Engineer: The target is an ABM domain-containing protein from Roseobacteraceae: MAHSFISSISLATALTLGPFQIATAQEAIMIVQHQVADYEEWKSVFDDALATRQSVGETAYRVLVDPADSNSVTVIFQWDTVERAQIFAADPILENGMQGAGVTSKPQFNFFKISDG

The starting binder is a nanobody: EVQLLESGGGLVQPGGSLRLSCAASGRSLSDALLAWFRQAPGKERELVSEINSSGETYYADSVKGRFTISRDNSKNTLYLQMNSLKPEDTAVYYCNALIFRPGSADQYWGQGTLVTVSS

Predicted complex (target, then binder):
Amino acid sequence: MAHSFISSISLATALTLGPFQIATAQEAIMIVQHQVADYEEWKSVFDDALATRQSVGETAYRVLVDPADSNSVTVIFQWDTVERAQIFAADPILENGMQGAGVTSKPQFNFFKISDG
Amino acid sequence: EVQLLESGGGLVQPGGSLRLSCAASGRSLSDALLAWFRQAPGKERELVSEINSSGETYYADSVKGRFTISRDNSKNTLYLQMNSLKPEDTAVYYCNALIFRPGSADQYWGQGTLVTVSS
Repeated sequence: MAHSFISSISLATALTLGPFQIATAQEAIMIVQHQVADYEEWKSVFDDALATRQSVGETAYRVLVDPADSNSVTVIFQWDTVERAQIFAADPILENGMQGAGVTSKPQFNFFKISDG
Repeated sequence: EVQLLESGGGLVQPGGSLRLSCAASGRSLSDALLAWFRQAPGKERELVSEINSSGETYYADSVKGRFTISRDNSKNTLYLQMNSLKPEDTAVYYCNALIFRPGSADQYWGQGTLVTVSS
């Protein structure tokens, strides 16, 4: 006889279930500007952190670099709410994590609601 | 190894109160983003509230004004004070900790504690 056990308590499953993730409207933009010591090293750490950022509210991102200085990085994030983005950005632990990824300046954060149209 | 253990769940009448606790062992939570999630029968797990390492808080609209999240880093414990409870608050409540390290963040879940709000 077939037997099945449930009890899969996967956080990744909680983040990927439901059609609402596909239809989620963009609610907030967070723009982060900082210097890094080595772009490729920073980018590797940034890429590895995707699942973590998604769990705390990120829904999309785009990385930009200054054409005259590839270590001057700007990231444009979409976030599920402005409030959650602000709470994430204000946590002092985030600054320590960013320094560990090679961020060498104090990050500058700006927050926006997306205007319809 | 981080382990999270919830307690304080139980049966309560509508309008009542409960206080949930989540005790951590294996690592200090002082540098963690902490949260409470809940899962009602037949529904997906949802964020209830979160608190960052500096004490700033977020509440889902369904609990705002009734629930209060707090942390006591000296006791390595996260709390959720739940007031004015409604039948819709019936769920298994889970403690969650997100701990940053270079190149990633580790996420930990407790086993859950059941809260039942009914006459």

Where do they meet?

Analyst: On a mostly helical surface. The binder's CDR2 meets target Glu83, Arg84, Ile87, Asp91 and Pro92, while CDR3 rests against Thr52, Phe88 and Ile93. Numbering is sequential along each chain, not by an antibody scheme. All structures and binding changes here are computed, and none is confirmed by measurement.

Engineer: What does L33R+Q107N do? Binder Leu33 only grazes target Val56, as Gln107 does target Ser55.

Analyst: The variant is predicted to bind far better and becomes the parent sequence, the base for further substitutions. Arg33 hydrogen-bonds to the Ser55 backbone and lies against Val56, while Asn107 also hydrogen-bonds to Ser55. These bonds probably outweigh Arg33's proximity to positively charged target Arg84 and the loss of binder Asp31's packing on target Ile93. Neither substitution can be credited alone.

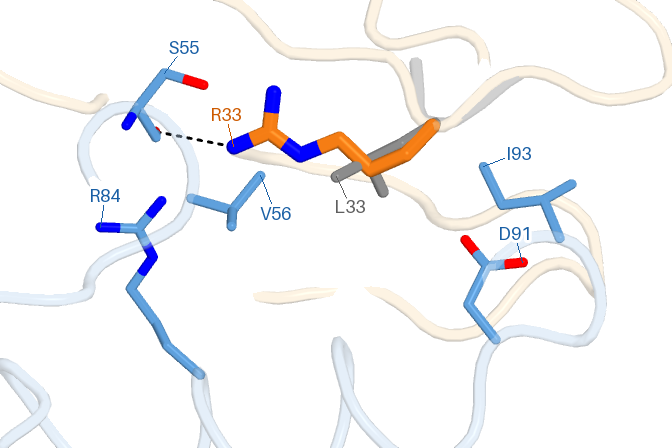
L33R, with the old side chain gray, the new one orange, and target Ser55, Val56, Arg84, Asp91 and Ile93 blue. These views use one predicted model apiece and draw its polar contacts as dashes; the discussion ignores those that don't recur across predictions.

Engineer: And S53P+E56I? Binder Ser53 hydrogen-bonds to target Asp91 through backbone and side chain, while Glu56 brushes target Ile87 and Ala90.

Analyst: This is predicted to bind far worse, and no reliable pose emerges. Proline lacks both the backbone NH and the hydroxyl, a likely cause, though Ile56 may contribute.

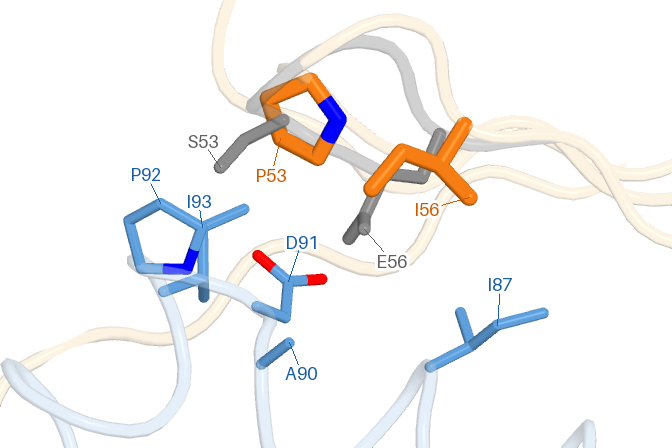
S53P+E56I beside target Ile87, Ala90 and Asp91.

Engineer: N52F+E56L changes Glu56 again, along with binder Asn52, which hydrogen-bonds to the backbone of target Ile87 and packs against Ile87 and Asp91.

Analyst: The pair is predicted to destabilize the complex greatly. Both new side chains contact Ile87, Phe52 also meets target Val56 and Asp91, and binder Lys64 gains a salt bridge with target Glu83. However, position 52's hydrogen bond disappears, as do binder Ser53's backbone bond to Asp91 and the packing of binder Arg33 and Ser54 on target Val56 and Pro92. Added bulk may displace the loop.

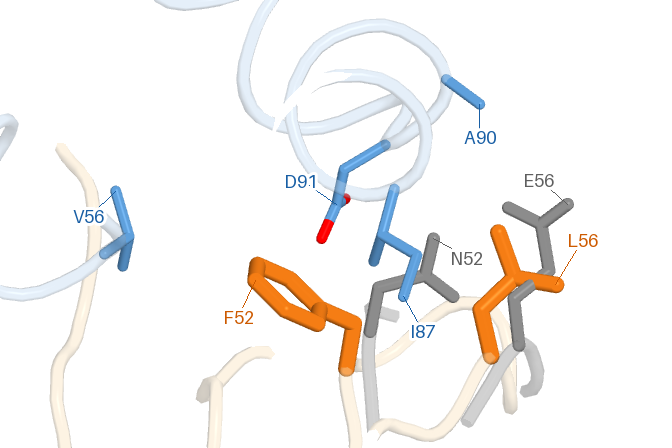
N52F+E56L with target Val56, Ile87, Ala90 and Asp91.

Engineer: What about S53N alone, at the serine bonded to target Asp91?

Analyst: It is predicted to bind much worse, with no dependable placement. Asparagine is also polar, so serine's small size and hydroxyl geometry probably matter.

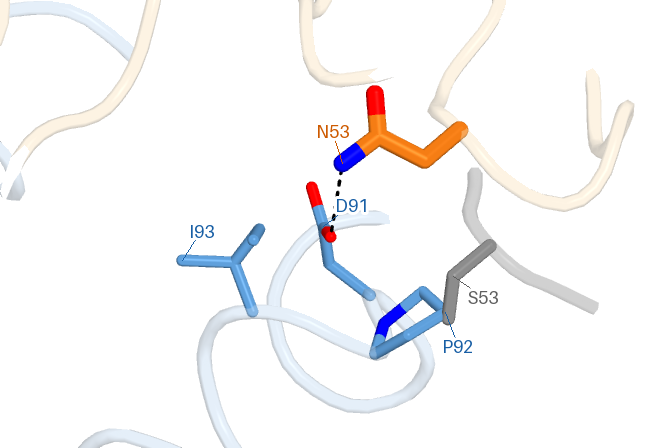
S53N near target Asp91, Pro92 and Ile93.

Engineer: In D31G+D106N, the binder's aspartates only skim target Ile93 and Thr52, respectively.

Analyst: Predicted binding is about the same, so the parent sequence stays. Gly31 still skims Ile93, and Asn106 has no consistent partner. Binder Phe37 gains packing on target Ser55, while binder Phe100 and Ala105 lose theirs on target Phe88 and Thr52. Neither charge seems essential.

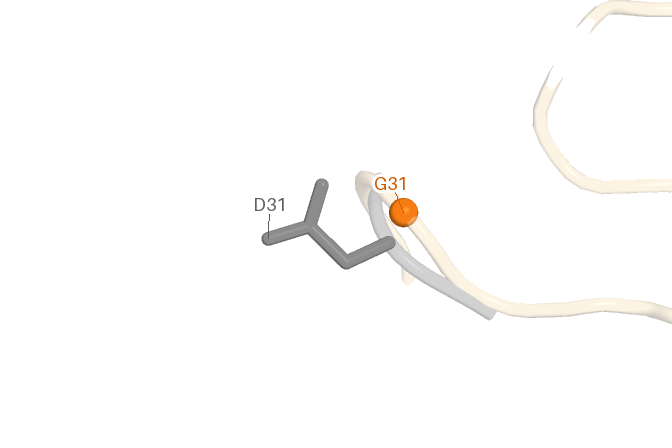
D31G, with the old binder laid onto the new pose and no target residue close enough to draw.

Engineer: How does S104R fare? Binder Ser104 hardly reaches target Val45.

Analyst: It is predicted to leave binding essentially unchanged and is not kept. Arg104 finds no lasting target contact, perhaps because it faces solvent.

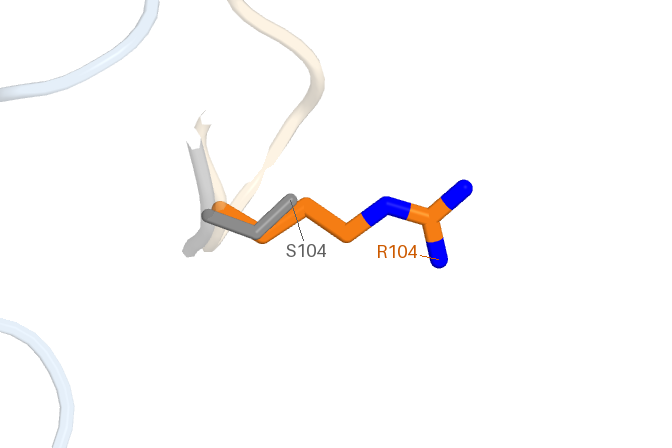
S104R, with no target residue near enough to show.

Engineer: E50D+E56V alters binder Glu50, which forms a salt bridge with target Arg84, and the lightly engaged Glu56.

Analyst: This step is predicted to destabilize the complex severely, leaving the pose uncertain. Aspartate keeps the charge but may be too short for the bridge. Valine's effect cannot be separated out.

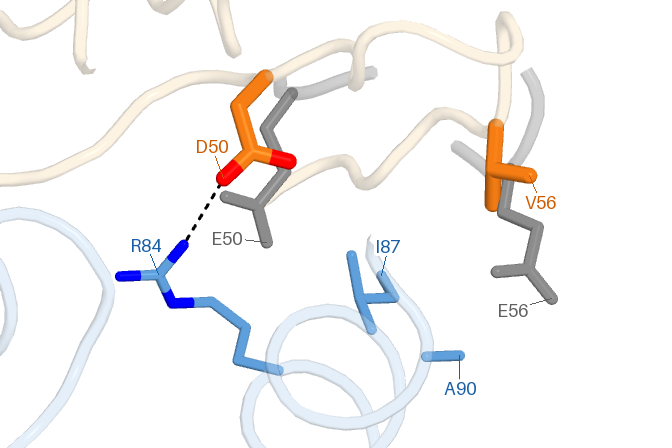
E50D+E56V with target Arg84, Ile87 and Ala90.

Engineer: What of Y58P+S104D? Binder Tyr58 lies against target Glu83 and Arg84, and Ser104 grazes target Val45.

Analyst: The variant is predicted to bind far worse and has no trustworthy pose. Proline removes the aromatic surface and may distort the backbone, although Asp104 could also be responsible.

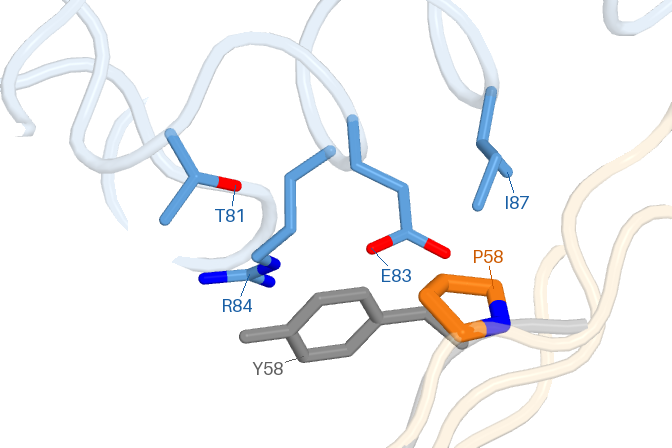
Y58P laid onto the earlier design's pose, with target Thr81, Glu83, Arg84 and Ile87.

Engineer: Y58N+P102I replaces that tyrosine again, plus binder Pro102, which brushes target Asn96 and Gly100.

Analyst: It too is predicted to bind much worse, without a reliable pose. Both steps remove Tyr58, suggesting that its ring matters, though neither isolates it.

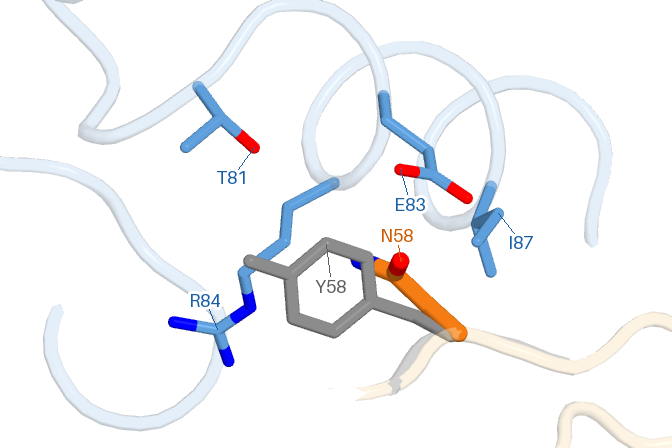
Y58N laid onto the earlier design's pose, beside target Glu83, Arg84 and Ile87.

Engineer: And N52I+S104D, changing the asparagine bonded to target Ile87 and the serine near target Val45?

Analyst: These substitutions are predicted to destabilize the complex strongly. No clear arrangement emerges. Like phenylalanine, isoleucine cannot make a side-chain hydrogen bond, a plausible cause, but Asp104 again clouds the attribution.

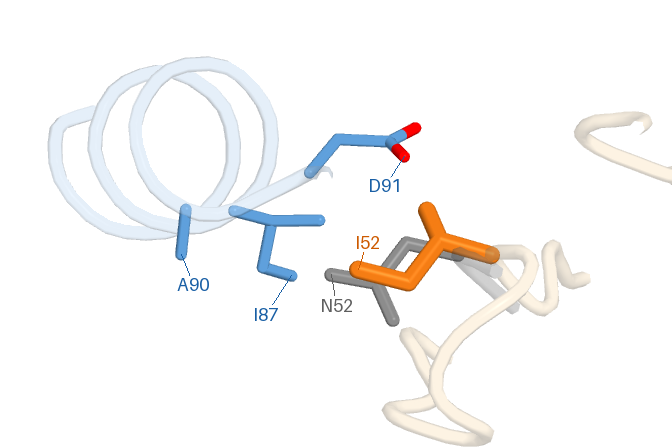
N52I with target Ile87, Ala90 and Asp91.

Engineer: What does P102G do by itself, at the proline bordering target Asn96 and Gly100?

Analyst: It is predicted to bind about equally well, and the parent sequence stands. Gly102 retains only a faint contact with Gly100, so the proline ring appears dispensable.

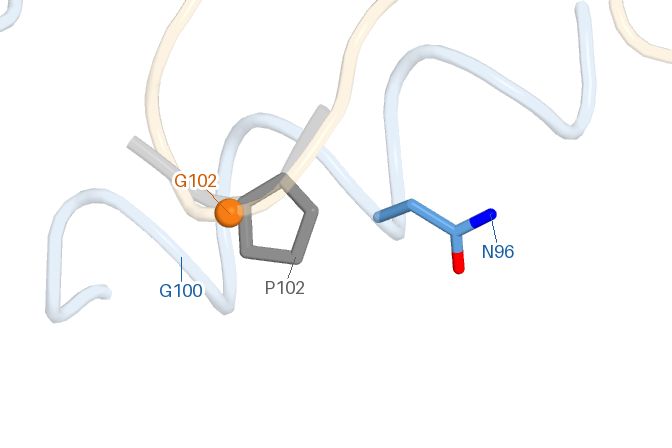
P102G near target Asn96 and Gly100.

Engineer: Next is E56Y+N107H. Binder Glu56 skims target Ile87 and Ala90, and Asn107 hydrogen-bonds to target Ser55.

Analyst: The result is predicted to bind far worse. Tyr56 packs against Ala90, but His107 only grazes target Ala51, Thr52 and Ser55. The lost hydrogen bond may explain this. Still, every variant replacing Glu56 fares badly, so that substitution could share the blame.

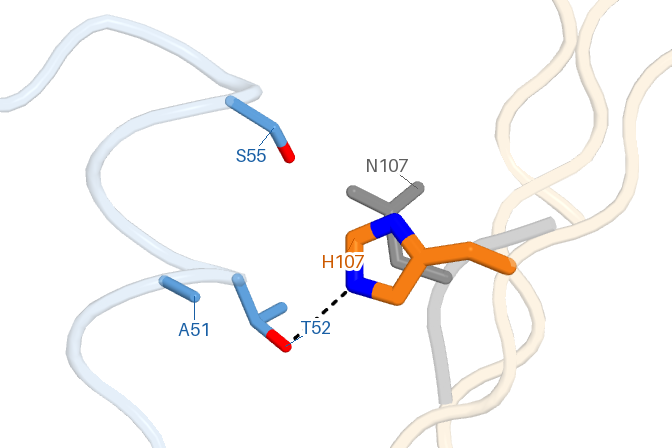
N107H with target Ala51, Thr52 and Ser55.

Engineer: How about T57I+S104R? Binder Thr57 lightly touches target Glu83 and Ile87, as Ser104 does target Val45.

Analyst: The pair is predicted to stabilize the complex, and both substitutions join the parent sequence. Ile57 keeps the same faint contacts, Arg104 has no steady partner, and binder Leu98 gains packing on target Ile93. Since S104R alone is neutral, Ile57 probably helps, by itself or with Arg104, but its contacts do not show why.

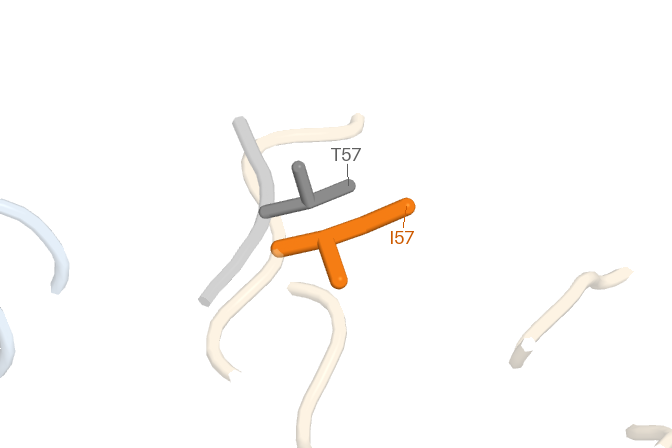
T57I, with no target residue within drawing range.

Engineer: What happens with A105G? Binder Ala105 rests on target Thr52.

Analyst: It is predicted to bind worse. Gly105 makes a backbone hydrogen bond to Thr52, and binder Phe100 gains contact there too. But Phe100 loses its packing on target Leu94 and Gly97, as binder Leu98 does on target Ile93. Glycine's flexibility may let CDR3 settle less favorably.

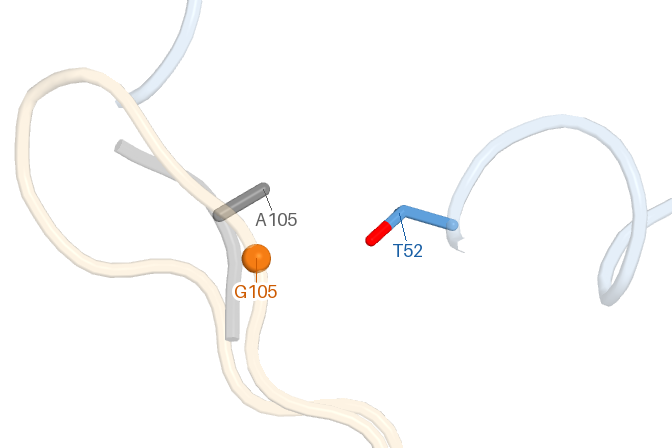
A105G beside target Thr52.

Engineer: And I57L+G103S? Binder Ile57 brushes target Glu83 and Ile87, while Gly103 just reaches target Val45 and Gly100.

Analyst: This step is predicted to destabilize the complex greatly. Leu57 makes similar light contacts, Ser103 has no persistent ones, and binder Leu98 loses its packing on target Ile93. Such modest changes do not explain so large an effect, though altered loop shape might.

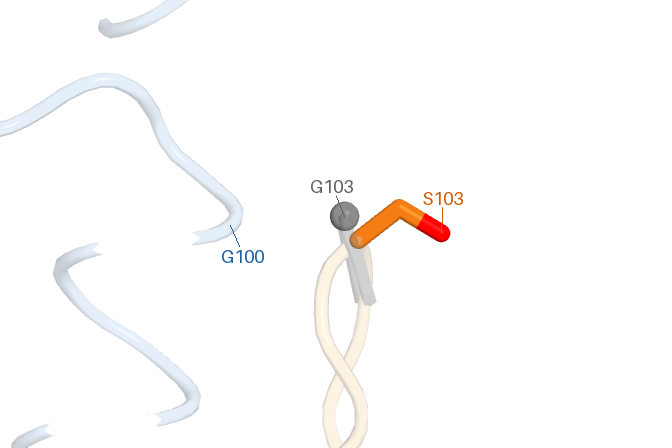
G103S near target Gly100.

Engineer: What about L98A? Binder Leu98 packs against target Thr52 and Ile93.

Analyst: The variant is predicted to bind far better and becomes the parent sequence. Ala98 only grazes target Thr52, Ser55, Val56 and Ile93. However, binder Arg33 adds a hydrogen bond to Ser55, and binder Phe100 gains Thr52 and Val56 while leaving target Gly97. The smaller side chain probably gives its neighbors room to fit more closely.

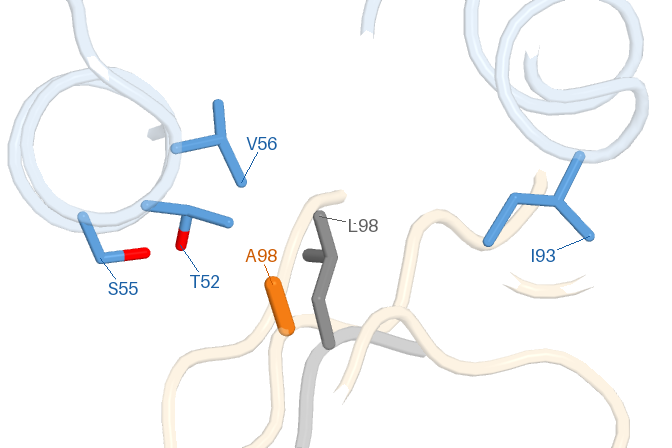
L98A with target Thr52, Ser55, Val56 and Ile93.

Engineer: Which design is best overall?

Analyst: The one carrying L33R+T57I+L98A+S104R+Q107N, which is predicted to bind far better than the start, with a confidently modelled interface: EVQLLESGGGLVQPGGSLRLSCAASGRSLSDARLAWFRQAPGKERELVSEINSSGEIYYADSVKGRFTISRDNSKNTLYLQMNSLKPEDTAVYYCNAAIFRPGRADNYWGQGTLVTVSS

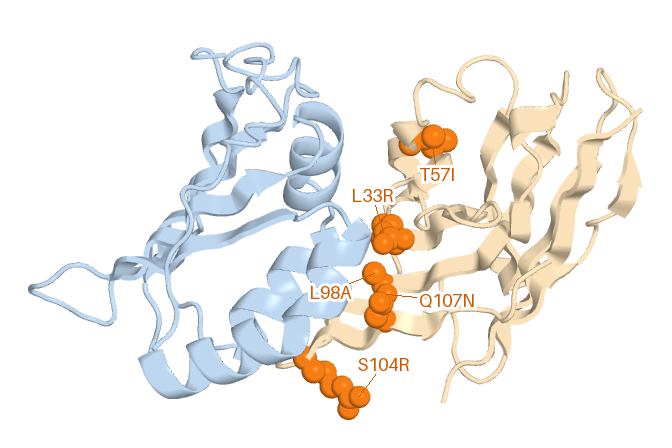
The final complex, with the target pale blue, the binder pale orange and side chains that differ from the start as orange spheres.

Engineer: So what does this target want from a binder?

Analyst: The predictions favor a precisely fitted, polar CDR2. The clearest case is a small hydroxyl at binder position 53 for target Asp91. Paired substitutions also support an amide at 52 for the backbone of target Ile87, a long acidic side chain at 50 for target Arg84, and an aromatic ring at 58 against target Glu83 and Arg84.

Around target Ser55, they favor hydrogen-bonding partners, here binder Arg33 and Asn107 together. Binder Phe100 covers target Thr52, Val56, Phe88 and Ile93, apparently helped by a small residue at 98. Alanine is preferred to glycine at binder position 105, and isoleucine seems useful at 57, while 102 tolerates glycine and 104 arginine.

The predictions argue against proline at binder position 53 or 58, hydrophobic bulk at 52, and trading polar contacts for extra packing. They also suggest keeping binder Glu56, although it is never changed alone.